# Nanobody design against a Nautiliaceae gamma-glutamylcyclotransferase family protein

A loop tryptophan, flanked in sequence by a proline, a serine and tyrosines, marks this site on a gamma-glutamylcyclotransferase family protein from Nautiliaceae. All structures and binding effects described here come from computer prediction, not experiment.

Target sequence: MTVFVYGSLKQNKKLHDFLKNAEFLGKAVTCKKYPLILSPSGWYPYLLNIPNTGFNIKGEVYKINYNLLKKLDRLEEVPFYYKRKRICVKINSKSISAWVYFYAGNKKFLVKDLIEEF

Starting nanobody: QVQLVESGGGLVQPGGSLRLSCAASGFTFSNYEMYWVRQAPGKGPEWLSHMTPKGGYTKYTDSVKGRFTISRDNAKNTLYLQMNSLKPDDTAVYYCVADGPGDDFDYYWGQGTQVTVSS

Folding the sequences together gives this model.
Amino acid sequence: MTVFVYGSLKQNKKLHDFLKNAEFLGKAVTCKKYPLILSPSGWYPYLLNIPNTGFNIKGEVYKINYNLLKKLDRLEEVPFYYKRKRICVKINSKSISAWVYFYAGNKKFLVKDLIEEF
Amino acid sequence: QVQLVESGGGLVQPGGSLRLSCAASGFTFSNYEMYWVRQAPGKGPEWLSHMTPKGGYTKYTDSVKGRFTISRDNAKNTLYLQMNSLKPDDTAVYYCVADGPGDDFDYYWGQGTQVTVSS
């Protein structure tokens, strides 16, 4: 199983220790555009499941097992806080399917506040 | 009607402790991520701590890490901030802030509670 991370789970980010034993597969971008916005504190981002708005999001892909996926689901408080979905991401121009965590609710945003990378 | 009411502020000597409470009503508290924010005289707001809707993860700004502890009781619709080893620089109005999942929700702010750390 693979996971695409775009926020606090990335290398050098606050929650990366959850992935310290997972195999890093590479830097990647999402195949479709999505809105990525910062929380009010600026401490973490929300990825919104609104395809074709915003940017192709830059992030990282890791190989994970089912036990780690369950731990990530608990960390993201699935399905109430975040929901995971398989999406297309590109590594070195090759497309793969990876799990990603989308914010489960709605957020208002201005186009100027959209970011491509956290 | 959404309401957040902070309490537990007051005057305390340096090195002392206080516990702030934030009573929530008018929304499903357990679906909301929560923050503590403070504002000292003449300064902008400082975001102190964050807690996820079910309490699974917390984050602190460096200035309070190790001294302050955020917690929530979703059964009582209450957010807490335990403040230990208080310093004069912690003097501020302390607010709880709620952020939730719906299109119609803005950030909800409480009225604030004053904390004064002075000899």

Numbering is sequential along each chain rather than following an antibody scheme. Every change is in the nanobody, and each design is built from and compared with the current lead, initially the starting sequence.

## Tyrosine 35 to lysine

Tyr35, in CDR1, rests against target Ser41 and hydrogen-bonds to target Tyr44. Replacing it brings a large predicted loss, and no reliable bound arrangement emerges. A flexible, charged chain probably substitutes poorly for the ring.

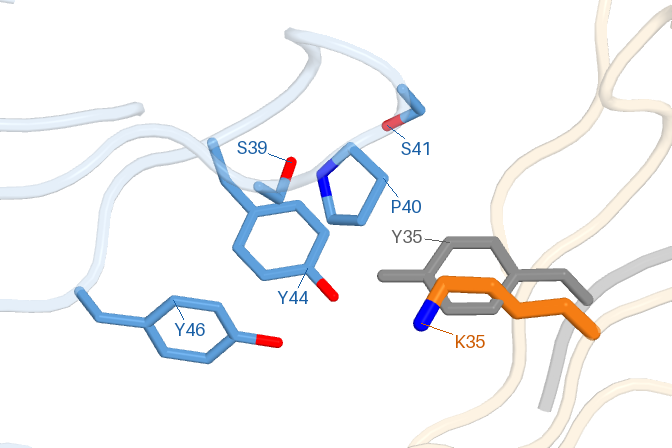
Tyrosine 35 to lysine near target Ser41 and Tyr44, with the old side chain gray, the new one orange and target residues blue. Only one of the repeated predictions is pictured each time, with dashes for its possible hydrogen bonds; a bond that most other predictions lack is treated as absent in the text.

## Glycine 55 to valine and tyrosine 57 to leucine

In CDR2, Gly55 only grazes target Glu77, while Tyr57 lies against target Leu15 and Leu75. This design is expected to be a much weaker binder. Its placement is uncertain; valine may restrict a turn that suits glycine, but neither change is tested alone.

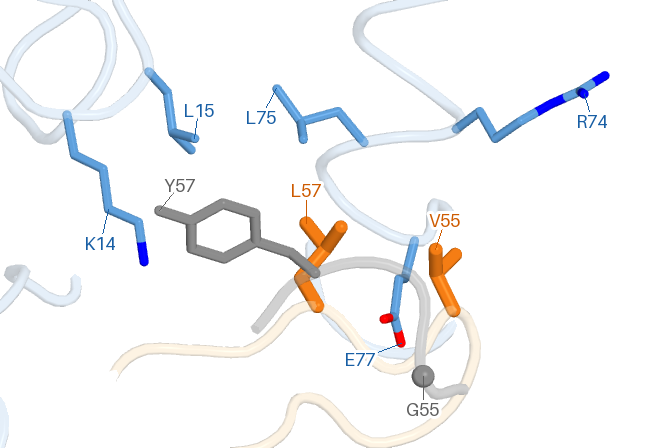
Glycine 55 to valine and tyrosine 57 to leucine, with target Leu15, Leu75 and Glu77.

## Aspartate 99 to glutamate and aspartate 103 to glycine

Within CDR3, Asp99 forms a salt bridge with target Lys107, and Asp103 touches target Asn106. The pair is predicted to be strongly deleterious. Without a dependable model of the complex, misplaced charge and a loosened loop both remain possible explanations.

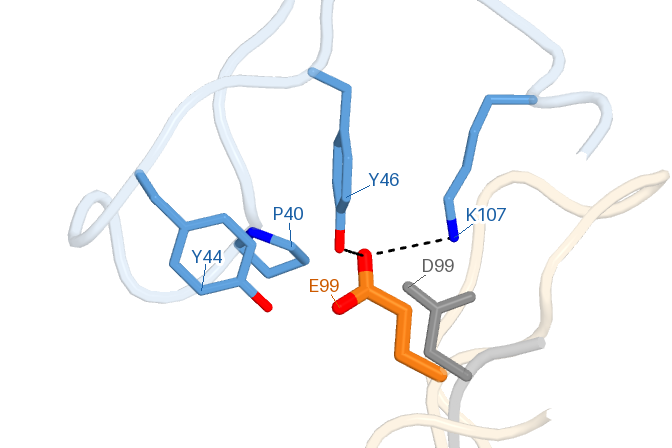
Aspartate 99 to glutamate, with target Tyr46 and Lys107.

## Glutamate 33 to methionine and proline 101 to isoleucine

Glu33, in CDR1, hydrogen-bonds to target Tyr44, Tyr46 and Tyr81. The backbone of CDR3's Pro101 bonds to that of target Asn106. The changes are predicted to weaken binding greatly, leaving no trustworthy pose. Methionine cannot reproduce the carboxylate's bonds, though losing proline's rigidity may also matter.

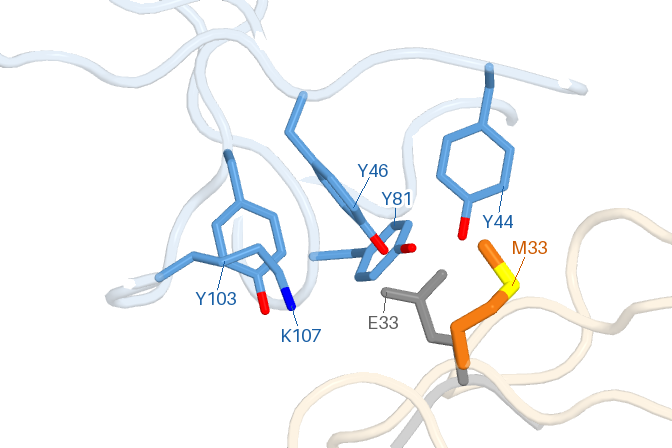
Glutamate 33 to methionine, with target Tyr44, Tyr46 and Tyr81.

## Lysine 59 to arginine

Lys59, in CDR2, contacts target Trp43 but sits close to the like charge of target Lys14. Arginine gives a predicted gain and enters the current lead. It touches both Trp43 and Tyr44 and no longer crowds Lys14. Its flat guanidinium group probably suits these aromatic rings.

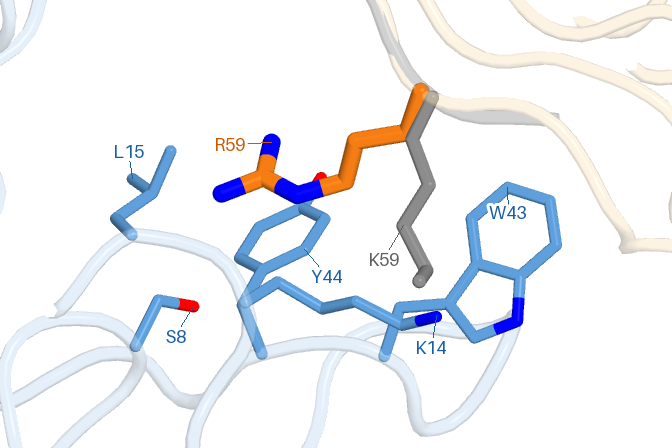
Lysine 59 to arginine, with target Lys14, Trp43 and Tyr44.

## Tyrosine 57 to leucine and aspartate 104 to asparagine

Tyr57 covers target Leu15 and Leu75, and Asp104 in CDR3 just brushes target Lys108. The design is expected to be a stronger binder, so both changes carry forward. Contacts stay much the same and do not explain the gain. Leucine evidently can fit this greasy patch, which casts suspicion on Val55 in the earlier pairing.

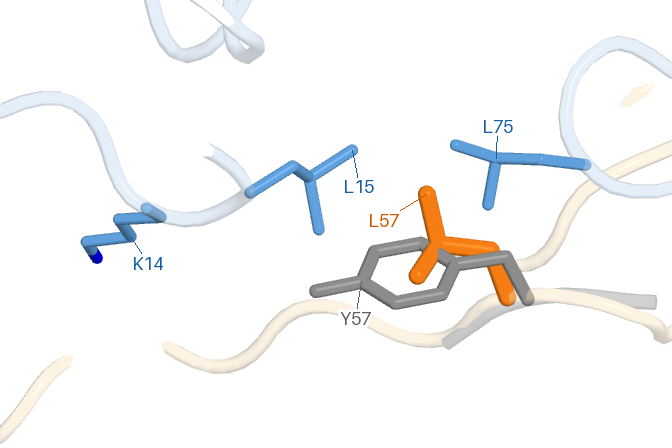
Tyrosine 57 to leucine, with target Leu15 and Leu75.

## Lysine 54 to tyrosine and glycine 55 to lysine

Lys54, in CDR2, lies against target Glu77 and Phe80 and bonds to Glu77 through its backbone; Gly55 hardly reaches that glutamate. The result is a predicted loss. Tyr54 keeps the bond and meets target Phe80 and Tyr81, and Lys55 also bonds to Glu77. However, the nanobody's Gly56 loses its Glu77 bond, Leu57 leaves target Leu15, and Arg59 shifts toward target Lys14, suggesting a displaced loop.

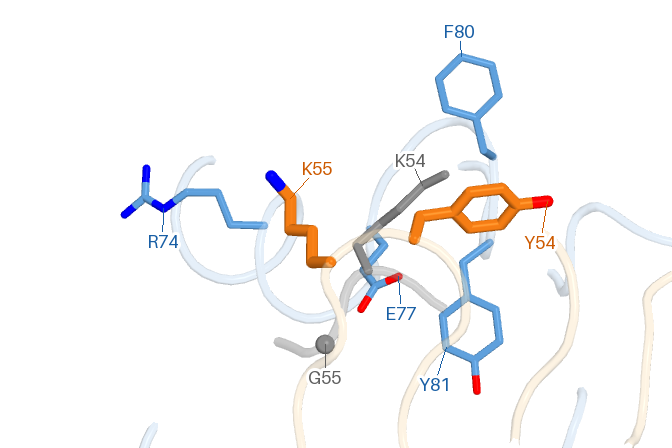
Lysine 54 to tyrosine and glycine 55 to lysine, with target Glu77, Phe80 and Tyr81.

## Aspartate 99 to glutamate and tyrosine 107 to tryptophan

In the current lead, Asp99 bonds to target Tyr46 as well as Lys107, while CDR3's Tyr107 rests on target Pro40. A large predicted loss follows. These contacts all survive, and Glu99 also touches Pro40, although Asp103 leaves target Asn106. The contacts offer little explanation, but Glu99 is common to this loss and an earlier one, so its length may be unsuitable.

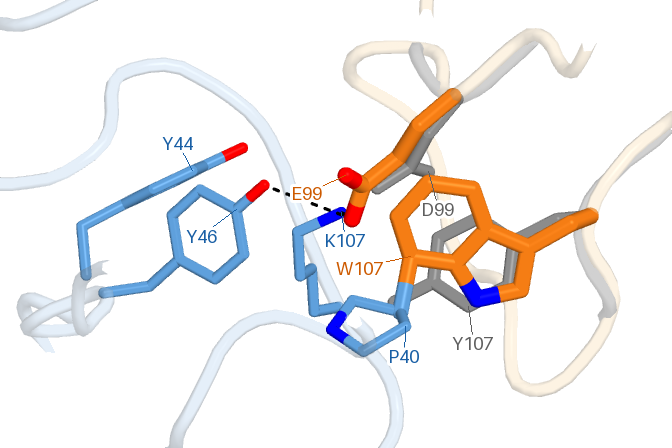
Aspartate 99 to glutamate and tyrosine 107 to tryptophan, with target Pro40, Tyr46 and Lys107.

## Aspartate 103 to proline

Asp103 touches target Asn106 and Lys108. Proline is predicted to be neutral and is not adopted. It makes no lasting contact, and Asp99 loses its bond to target Tyr46, so these interactions appear dispensable.

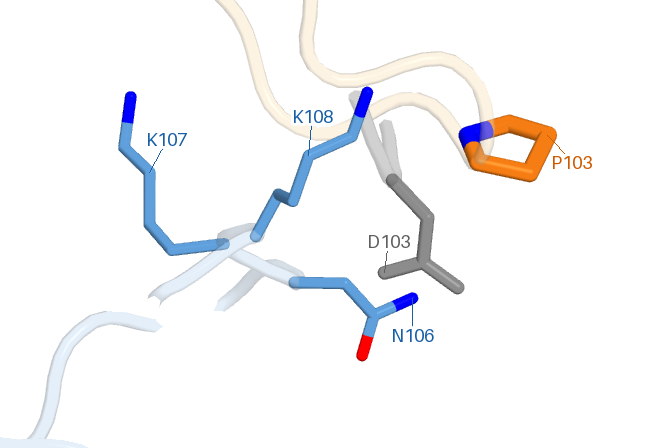
Aspartate 103 to proline, with target Asn106 and Lys108.

## Phenylalanine 105 to proline and tyrosine 107 to glutamine

Phe105, in CDR3, spans target Lys108, Phe109 and Leu110, and Tyr107 meets target Pro40. Together the changes are predicted to strengthen binding, and they join the current lead. Pro105 retains only Lys108, Gln107 stays on Pro40, and Asp103 slips off target Asn106. With less contact overall, a better loop shape is a plausible cause, though neither change can be credited alone.

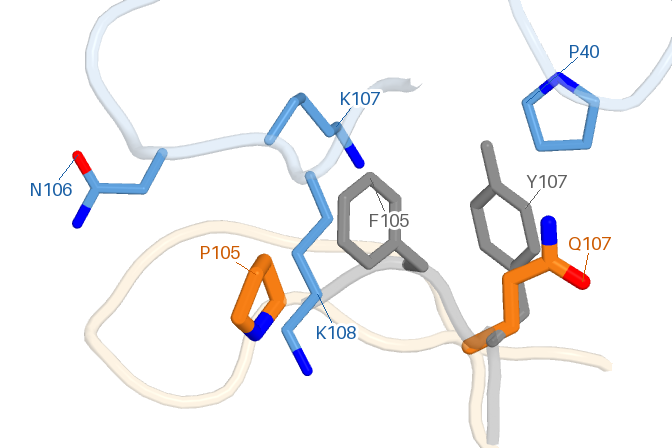
Phenylalanine 105 to proline and tyrosine 107 to glutamine, with target Pro40 and Lys108 and the old binder overlaid on the new pose.

## Tyrosine 35 to lysine and leucine 57 to tyrosine

Tyr35 now sits against target Pro40 while bonding to target Tyr44, and Leu57 touches target Leu15. This design is expected to be a weaker binder. Lys35 keeps the bond and Tyr57 keeps Leu15, but both Lys35 and Gln107 miss Pro40, and Arg59 approaches target Lys14. A hydrogen bond alone seems not to replace the ring at 35, although the reversion at 57 may contribute.

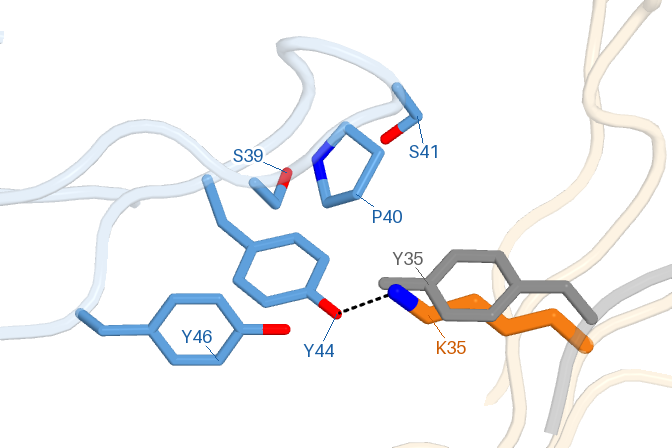
Tyrosine 35 to lysine, with target Pro40 and Tyr44.

## Tyrosine 35 to glutamate and aspartate 106 to leucine

Tyr35 engages target Pro40 and Tyr44, while Asp106 in CDR3 forms a salt bridge with target Lys108. The combination is predicted to be deleterious. Neither new residue holds a steady contact, so lost packing, lost polar bonds or both could be responsible.

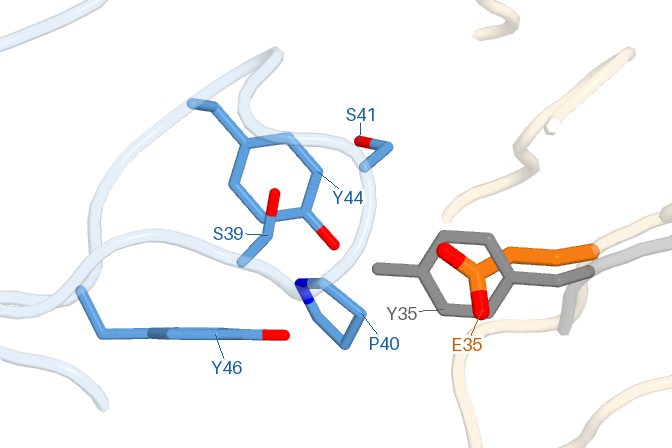
Tyrosine 35 to glutamate, with target Pro40 and Tyr44.

## Proline 53 to glycine

Pro53, in CDR2, lies against target Tyr81. This change alone is predicted to weaken binding sharply. Glycine gives up Tyr81 and only skims target Glu77. Proline probably supplies both a nonpolar face for the tyrosine and stiffness for the loop.

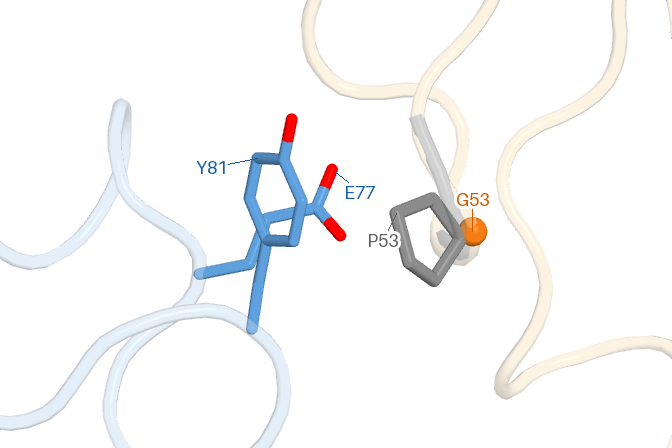
Proline 53 to glycine, with target Glu77 and Tyr81.

## Aspartate 99 to serine and glycine 102 to proline

Asp99 pairs with target Lys107, and Gly102 in CDR3 scarcely touches target Asn106. Predicted binding is essentially unchanged, so the current lead stays. Ser99 hydrogen-bonds to Lys107, Pro102 meets target Ala104 and bonds backbone to backbone with Asn106, and Arg59 gains a bond to target Ser8. Either the salt bridge is unnecessary or the new contacts offset its loss.

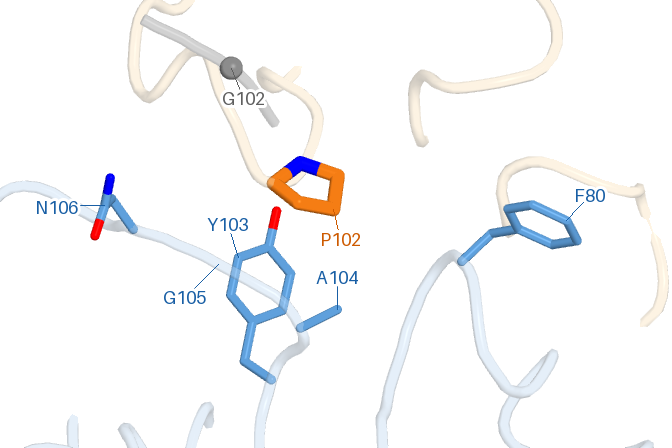
Glycine 102 to proline, with target Ala104 and Asn106 and the old binder overlaid on the new pose.

## Threonine 52 to isoleucine and aspartate 103 to arginine

Thr52, in CDR2, hydrogen-bonds to target Glu77 and touches target Tyr81; Asp103 now makes only glancing contact with target Asn106. The design is expected to be a far weaker binder. Ile52 contacts Glu77 and Tyr81 without the bond, and Arg103 just reaches target Leu110. The missing hydroxyl is a likely cause, though added positive charge near a lysine-rich target loop could also hurt.

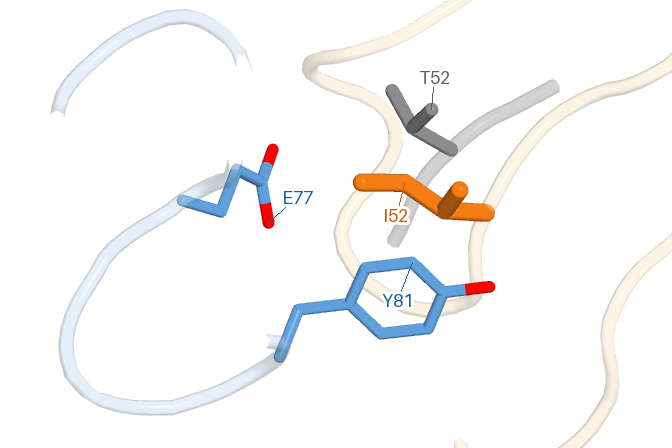
Threonine 52 to isoleucine, with target Glu77 and Tyr81.

## Arginine 59 to tyrosine

Arg59 lies against target Trp43 and Tyr44. Tyrosine produces a large predicted loss. It keeps both neighbors, touches target Lys14 and bonds to target Ser8, while Pro101 gains contacts too. Yet Tyr35 and Gln107 both leave target Pro40, so the rigid ring may shift the nanobody into a poorer fit.

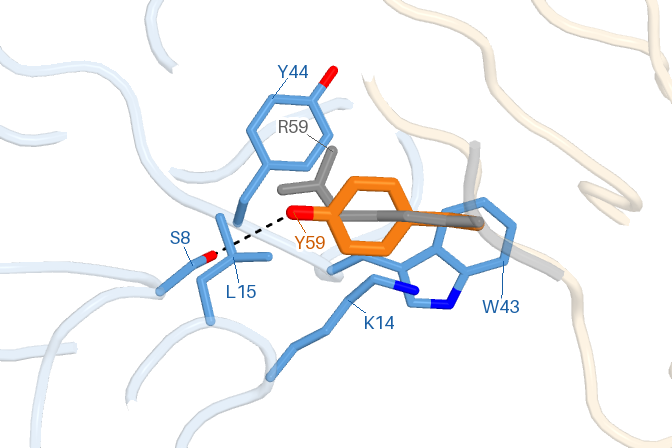
Arginine 59 to tyrosine, with target Ser8, Lys14, Trp43 and Tyr44.

## Aspartate 99 to asparagine and aspartate 106 to arginine

Asp99 and Asp106 form salt bridges with target Lys107 and Lys108, respectively. The changes are predicted to be neutral and are not kept. Asn99 touches target Pro40 and hydrogen-bonds to target Tyr46 and Lys107; Arg106 finds no stable partner, while Asp103 meets Lys108. Both bridges seem replaceable, which points toward Tyr35's removal as the cause of the earlier loss alongside Leu106.

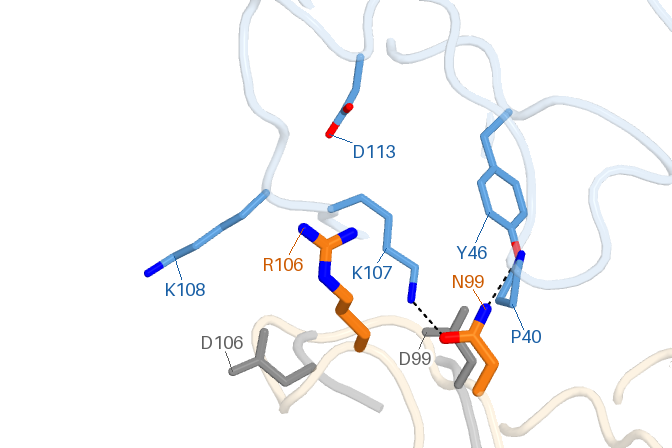
Aspartate 99 to asparagine and aspartate 106 to arginine, with target Tyr46, Lys107 and Lys108.

## The resulting design

The best design carries lysine 59 to arginine, tyrosine 57 to leucine, aspartate 104 to asparagine, phenylalanine 105 to proline and tyrosine 107 to glutamine. It is expected to be a much stronger binder than the start, and its interface is modelled with confidence.

Final nanobody: QVQLVESGGGLVQPGGSLRLSCAASGFTFSNYEMYWVRQAPGKGPEWLSHMTPKGGLTRYTDSVKGRFTISRDNAKNTLYLQMNSLKPDDTAVYYCVADGPGDNPDQYWGQGTQVTVSS

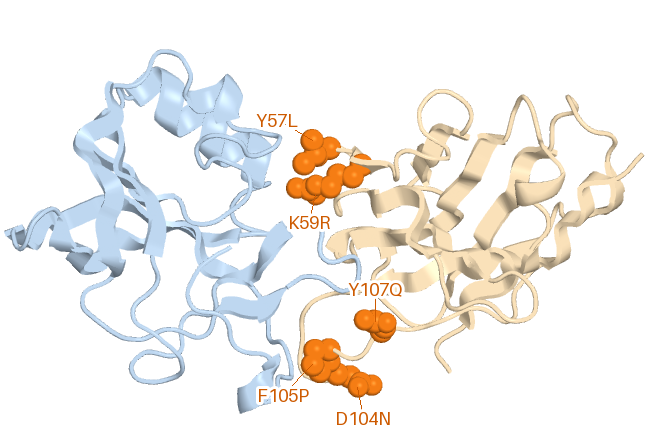
The final complex, with the target pale blue, the nanobody pale orange and side chains that differ from the start as orange spheres.

## What the target wants

The predictions favor close packing and well-placed hydrogen bonds around the target's aromatic residues. Nanobody Glu33, Tyr35 and His50 bond to target Tyr44, with Glu33 also reaching target Tyr46 and Tyr81. Framework Trp47 and Thr61, neither varied here, cover target Trp43, and arginine at nanobody position 59 suits that surface better than lysine or tyrosine.

In CDR2, the models favor proline at 53 against target Tyr81 and accommodate leucine at 57 against target Leu15. Evidence from paired changes supports keeping the hydroxyl at 52 and glycine at 55 beside target Glu77.

CDR3 appears more tolerant. Short polar residues serve at 99, Pro105 with Gln107 is favored over the original aromatics, and the salt bridges look optional. The predictions argue against charged replacements for Tyr35, removing the carboxylate at 33, a flexible residue at 53 and, less certainly, glutamate at 99. Extra contacts are no guarantee of a predicted gain, especially when existing ones with target Pro40 or Glu77 are lost.